Client: What surface does the binder cover on this DUF3081 family protein from Oceanospirillaceae?

Consultant: One face of a helix near the target's N-terminus, plus neighbouring strands and loops. Every structure and binding effect here comes from computation rather than measurement.

Client: The target sequence is: MNAKVYSLLKLFEIITRHGQPTSEGKALQGITVSSDADGYQLEFRSNGVRISIGFHNTYLETGESKQALSQFFKKADRLLKSYEQQRVVG

The starting binder, a minibinder of 89 residues, is: MPEELLRVLREAMPEDVAEELAEAFYDFIKKIFKDYEDREELVEDAAMYLRIQFAKYWPALQDMPMDDRWDFAQELAETTVDEIEEELN

This is the structural model for those sequences.
């Protein structure tokens, strides 16, 4: 599995664990995550961005622009870095 | 009952939770087993499935560091696929 998908799966866990409940899933800092009932596929939604990850190496990345996608991944990196540094507490 | 999977799960969670997860996960992976030609792909998908489930449904693992939970999910996926292969041979 490539490093981008690996990082997104870690982000999914961070948002699911620390985010606020919504009607569609969990949300943290403007990113909403959800999965289907069986766990075959998960999805990230942010302003102008949708990313889906599923079985059999399924990966779909949609953005309104390359700038929207770039901003999403910068935010994702920030969240990953922030929560990895705080993991010692638990 | 998938005894190896259950043995590994007992080390991380209460017995009744471990039994429920072991049966559900084993049955699920056994059901989709025929859809894969590449075993490493099945193990990767099985581990991803567990990581999603651990994030949502199994708070007993919430105190385990994320990297350890990730390695645990990989170990469980490999164990389960191995047990299914032995059962089907």
């Amino acid at each position: 599995m490539n490093a981008k998908v690996y990082s997104l799966l870690k982000l999914f866990e961070i948002i699911t664990r620390h985010g606020q409940p919504t009607s569609e899933g969990k949300a943290l800092q403007g990113i909403t995550v959800s999965s289907d009932a069986d766990g075959y596929q998960l999805e990230f939604r942010s302003n102008g961005v949708r990313i889906s990850i599923g079985f059999h190496n399924t990966y779909l990345e949609t953005g309104e622009s390359k700038q929207a996608l770039s901003q999403f991944f910068k935010k994702a990196d920030r969240l990953l870095k922030s929560y990895e540094q705080q993991r010692v507490v638990g | 009952m998938p005894e190896e999977l259950l043995r590994v799960l007992r080390e991380a969670m209460p017995e009744d939770v471990a039994e429920e997860l072991a049966e559900a996960f084993y049955d699920f992976i056994k059901k989709i087993f025929k859809d894969y030609e590449d075993r490493e792909e099945l193990v990767e998908d099985a581990a991803m499935y567990l990581r999603i489930q651990f994030a949502k449904y199994w708070p007993a693992l919430q105190d385990m560091p994320m990297d350890d939970r990730w390695d645990f999910a990989q170990e469980l996926a490999e164990t389960t696929v191995d047990e299914i292969e032995e059962e089907l041979n």

Each round makes substitutions in the template, our best binder so far. Would the D35S variant be preferred over the starting template for engaging the target?

Consultant: No, neither is predicted to bind better. In the binder's second helix, D35 only grazes target H56, whereas serine hydrogen-bonds to it. However, binder I32 loses target F55 and binder Y49 loses target G39, which may cancel the gain. The template stays.

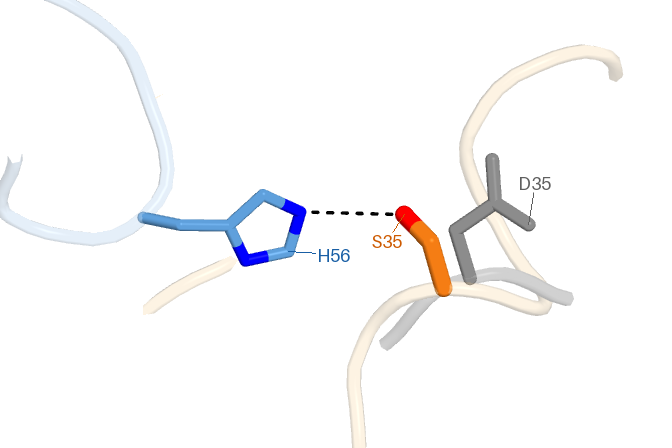
D35S beside target H56, with the old side chain gray, the new one orange and target residues blue. In every panel, a dashed line is a polar contact in that particular model; some don't hold up in repeat predictions, and the text doesn't count them.

Client: True or false: F28M makes the binder weaker against the target.

Consultant: False, it is predicted to become stronger. Both side chains reach from the second helix to target Y40 and F55. Flexible methionine may fit between those rings more easily, though the unchanged partners leave that uncertain. Elsewhere, binder D63 gains a salt bridge with target R17. This becomes the template.

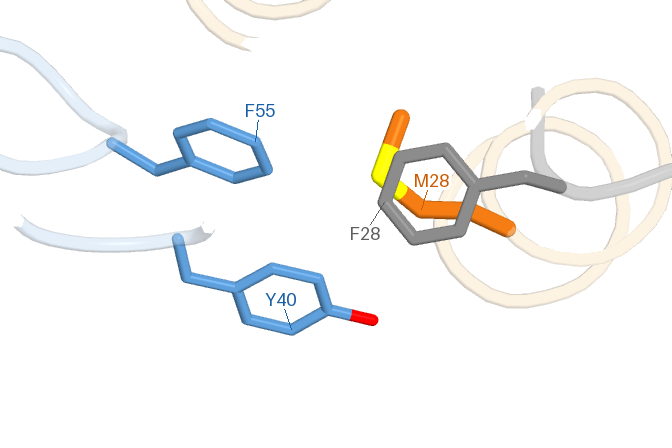
F28M with target Y40 and F55.

Client: If we swap in E44W, Y49F, M66R and R69Y, does the binder hold on any differently?

Consultant: Yes, its predicted hold is far weaker. In the third helix, W44 merely brushes target V5, and F49 trades target F55 for Y40. In the fourth, R66 gives up methionine's packing against target K10 and E13, while Y69 replaces the salt bridge to E13 with a hydrogen bond and packing. Any of these could contribute, and none is kept.

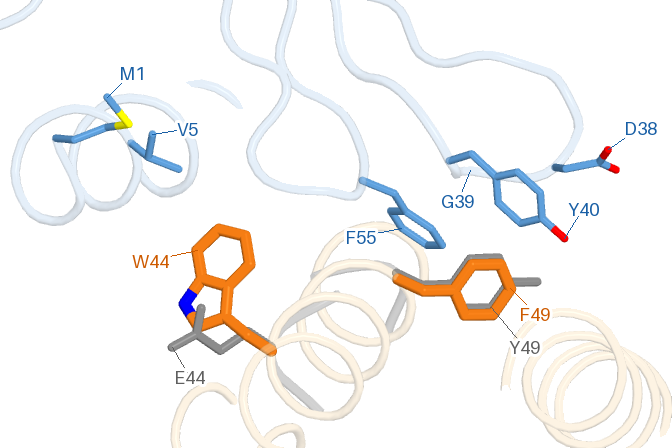
Y49F and E44W near target M1, V5, G39, Y40 and F55.

Client: Would R69W alone be preferred over the template?

Consultant: No, the template is predicted to bind better. Tryptophan rests against target E13 but cannot pair with its charge, and binder D63 loses its bridge to target R17. Arginine's attraction to E13 seems to outweigh sitting near the similarly positive R17, so R69 stays.

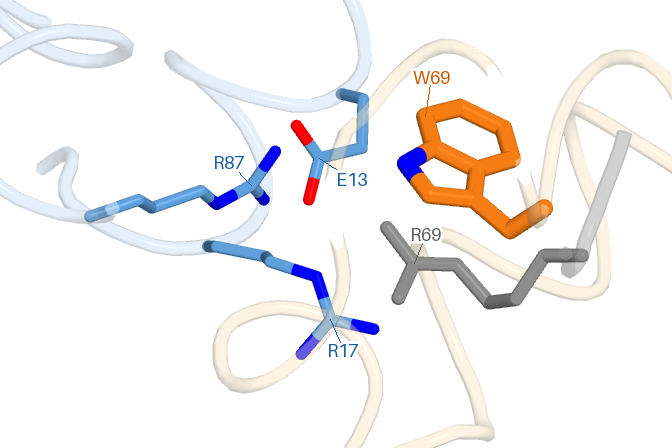
R69W with target E13, R17 and R87.

Client: True or false: M28F, K56R and E83L together weaken binding.

Consultant: True, predicted binding is weaker. F28 meets target Y40 and F55 as methionine does. In the third helix, R56 keeps lysine's hydrogen bond to target S35 and adds one to the D36 backbone. Position 83, in the fourth helix, stays off the target. Undoing F28M and losing the bridge from binder D63 to target R17 may be the cost. The template is unchanged.

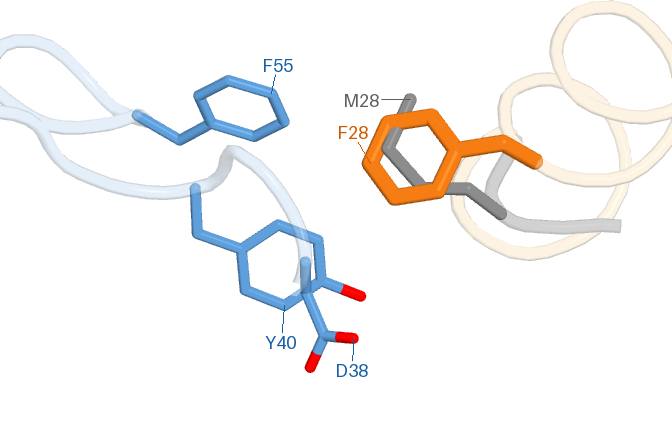
M28F with target D38, Y40 and F55.

Client: If we swap in M28F, I32R and K56R, is the hold any different?

Consultant: Yes, the modelled hold improves, making this the template. F28 keeps the same aromatic partners, while R32, a turn along the helix, shifts from target F55 to Y40. R56 now lies against target F12 and G39 and hydrogen-bonds to S35 and the backbone of A37 and D38. M28F and K56R also appear in the previous round, so the difference lies in adding I32R, leaving out E83L, or both.

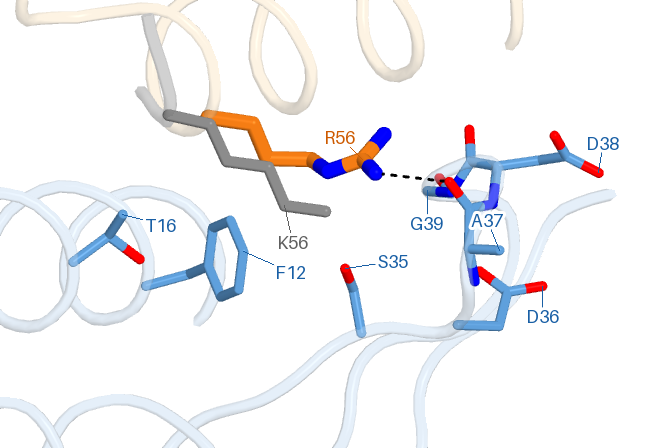
K56R with target F12, S35, A37, D38 and G39.

Client: Would going back with R56K be preferred?

Consultant: No, the template binds better in the predictions. Lysine retains only the hydrogen bond to the target's A37 backbone. Arginine's broad, flat tip can donate hydrogen bonds in several directions, which probably suits this loop. This isolates its value in the present template, and R56 stays.

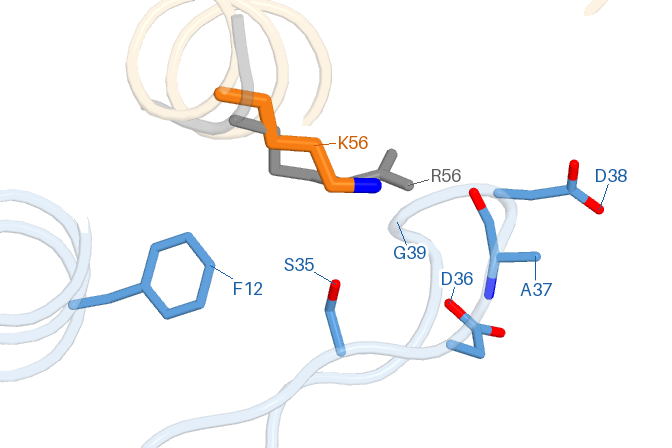
R56K with target F12, S35, A37, D38 and G39.

Client: True or false: A60E, Q62V, M66E and T80L make a weaker binder.

Consultant: False, the prediction is a stronger one, and all are carried forward. In the loop before the fourth helix, previously unengaged positions reach the target: V62 packs against E13 and R17, and E60 skims R17. E66 keeps methionine's contact with target K10 and hydrogen-bonds to Y6, despite lying near the negative E13. L80 stays off the interface. Better coverage of the target helix may explain the gain, but no substitution can be credited alone.

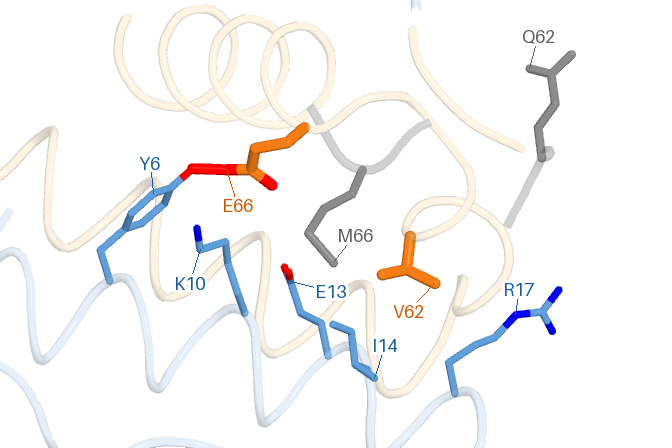
M66E and Q62V with target Y6, K10, E13 and R17.

Client: If we swap in R32H, Y36H, P65L and E66K, does the hold change?

Consultant: Yes, the binder is expected to lose much of its hold. H32 moves from target Y40 to F55, and H36 drops tyrosine's packing against target H56. Loop position 65 makes no lasting contact either way. K66 abandons target Y6 and K10 and only grazes R87, plausibly because a positive charge is unwelcome beside K10. We keep the template.

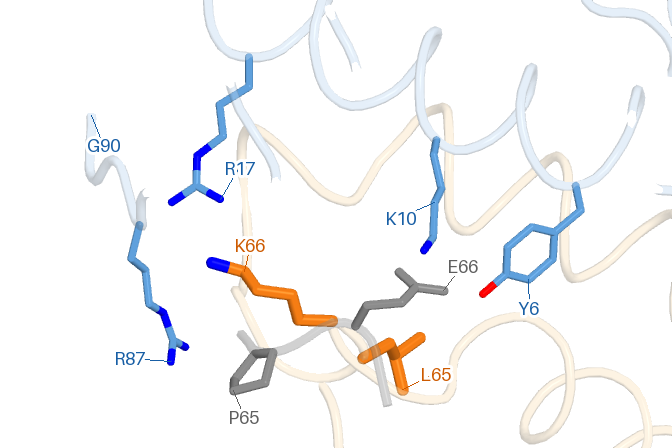
E66K and P65L with target Y6, K10 and R87.

Client: Would the L6V variant be preferred for engaging the target?

Consultant: No, the template has the better predicted binding and remains. This position, in the binder's first helix, has no steady target contact with either residue, so the interface offers no explanation. Valine is smaller and less suited to helices, and may support the fold less well.

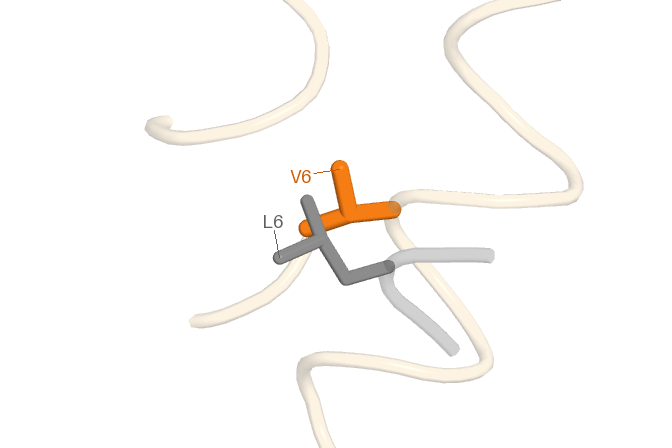
L6V, with no target residue close enough to draw.

Client: True or false: M48K, Q53I, E66Q and D68P weaken the binder's grip.

Consultant: True, it is predicted to be far weaker, with no reliable bound arrangement. In the template, M48 sits among target M1, V5, L9, I53 and F55, a greasy pocket ill-suited to lysine's charge. Isoleucine cannot reproduce Q53's hydrogen bond to the target's D38 backbone, Q66 removes a negative charge near target K10, and proline could disturb the fourth helix at noncontacting position 68. These are suspects only, and all are dropped.

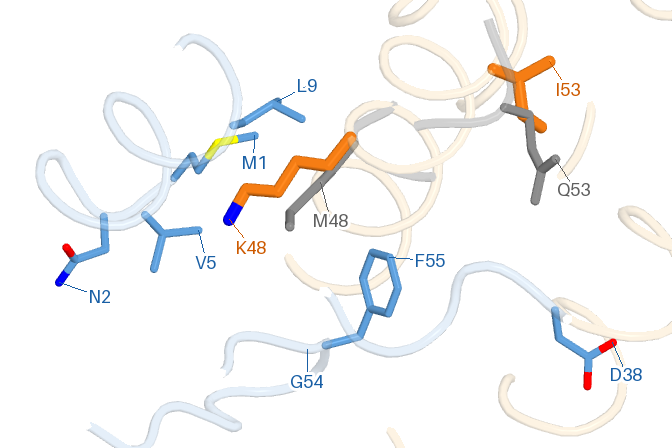
M48K and Q53I, laid onto the template's pose, near target M1, V5, L9, D38 and F55.

Client: If we swap in Q53D, V62I and D63T, does it hold on differently?

Consultant: Yes, the computed hold is much poorer, again without a trustworthy pose. Judging from the template, which stays, D53 would replace a hydrogen-bond donor with a negative charge beside target D38. I62 adds bulk against target E13 and R17, and T63 cannot form aspartate's salt bridge with R17. Their effects cannot be separated.

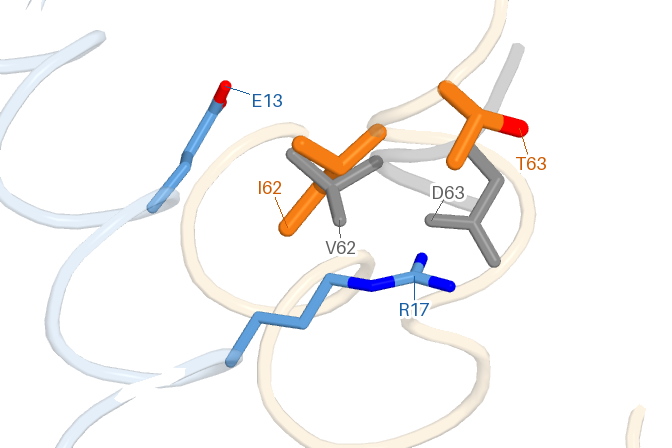
V62I and D63T with target E13 and R17.

Client: Would Y36D be preferred over the template?

Consultant: No, the template is predicted to bind far better and is kept. Y36, in the loop after the second helix, lies against target H56, while aspartate makes no stable contact. Binder R32 also slips from target Y40 to F55, and binder M48 loses target L9. Since histidine also loses the H56 contact, tyrosine's larger ring may steady this edge of the interface.

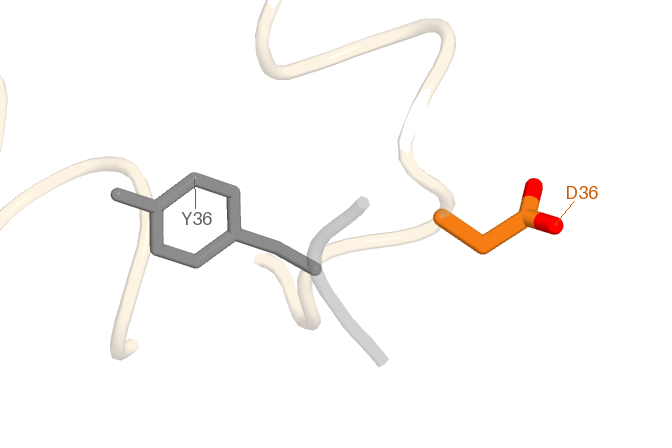
Y36D, with the old binder laid onto the new pose and no target residue close enough to draw.

Client: True or false: D35E, I52L, D63S and E66D give weaker binding.

Consultant: True, much weaker in the model, so none is adopted. E35 gains a hydrogen bond to target H56, and D66 bridges to target K10 but loses Y6. In the third helix, L52 keeps target L42 while exchanging F55 for F12. S63 surrenders the salt bridge to target R17, and binder M48 loses target M1 and V5. The new polar contacts apparently fail to cover these losses.

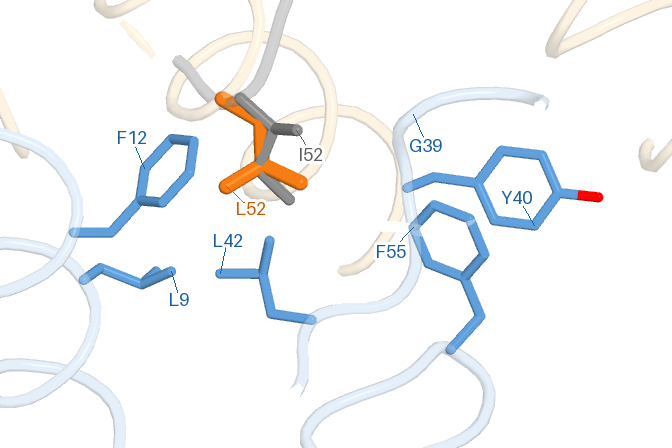
I52L with target F12, L42 and F55.

Client: If we swap in E60Y, is the hold any different?

Consultant: Yes, the predicted hold falls sharply, and E60 stays. Glutamate only skims target R17, and tyrosine finds no lasting partner, so direct contacts explain little. Losing a negative charge near R17 may let the binder shift, as binder E44 and M48 both let go of target M1.

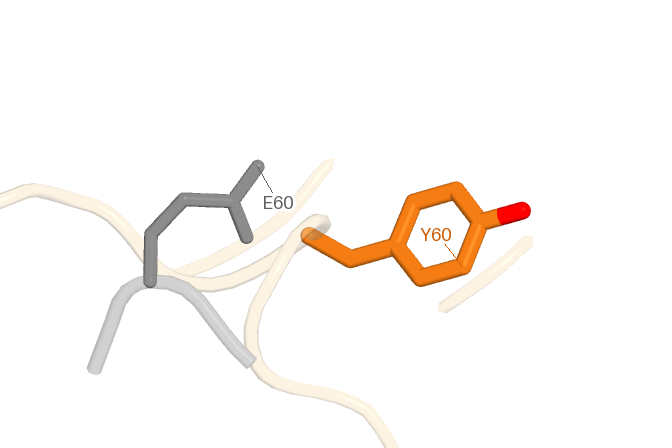
E60Y, with the old binder laid onto the new pose and no target residue close enough to draw.

Client: Would a variant with E37D, W58H, W70Q and E75D be preferred?

Consultant: Yes, it is predicted to bind better and becomes the template. Loop positions 37 and 58 and helix position 75 have no steady target contact before or after. W70 packs against target M1 and Y6, whereas Q70 just brushes Y6. Meanwhile, binder R51 gains a hydrogen bond to Y6, and binder R56 engages target F12 and S35. Removing the bulky ring may make room for R51, though that effect is not isolated.

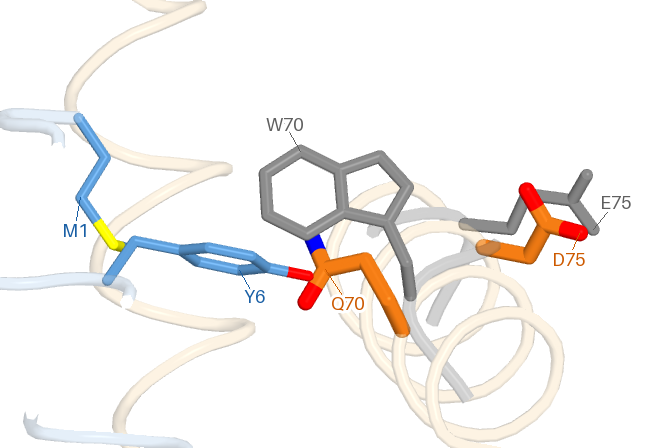
W70Q and E75D with target M1 and Y6.

Client: True or false: M1G, V17I, R32M and E66D in the binder weaken it.

Consultant: True, predicted binding is far weaker, so the template stands. Binder positions 1 and 17 remain off the interface. M32 moves from target Y40 to F55. The shorter D66 keeps the hydrogen bond to target Y6 and the contact with K10, but stops packing against Y6 and sits near the target's negative E84. Binder R51 also loses its bond to Y6. The blame cannot be pinned on one substitution.

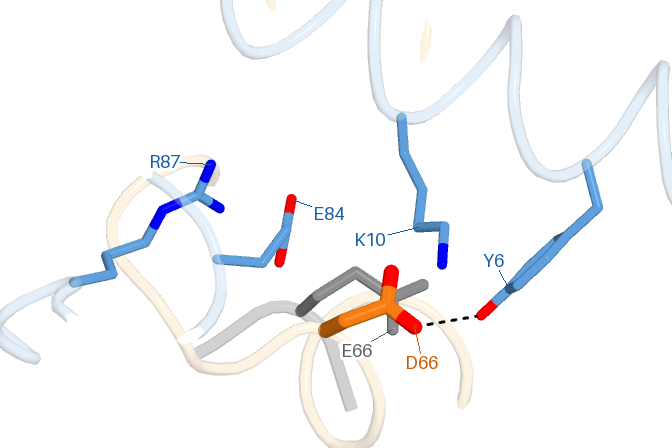
E66D with target Y6, K10, E84 and R87.

Client: Which design comes out best overall?

Consultant: The template from the round with E37D, W58H, W70Q and E75D. It has a confidently modelled interface and is predicted to bind far better than the starting design.

Its sequence is: MPEELLRVLREAMPEDVAEELAEAFYDFIKKRFKDYDDREELVEDAAMYLRIQFARYHPELVDMPEDDRQDFAQDLAETLVDEIEEELN

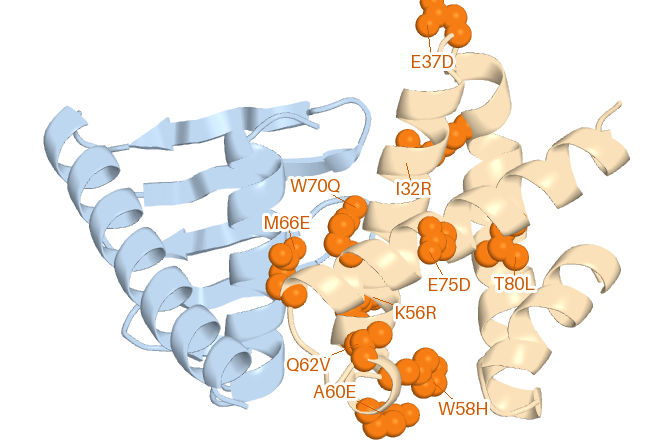
The final complex, with the target pale blue, the binder pale orange and side chains that differ from the start as orange spheres.

Client: So what does this target want from a binder?

Consultant: The predictions favor a hydrophobic centre, with binder M48, Y49 and I52 covering target V5, L9, Y40, L42 and F55. Beside it, they favor phenylalanine or methionine at binder position 28, R32 against target Y40, and tyrosine at 36 against target H56.

Around that centre, they favor well-matched polar side chains: binder R56 for the target's S35 to D38 stretch, R51 and R69 for target E13, D63 and nearby E60 for target R17, and E66 for target Y6 and K10. Single substitutions support Y36, R56, E60 and R69, while most other preferences rest on grouped changes and modelled contacts.

They argue against trading the charges at binder positions 60 and 69 for aromatic rings, shrinking Y36 or trimming L6, even though it lies off the interface. More tentatively, they disfavor a charge at position 48, losing the acid at 63, and a positive or shorter side chain at 66.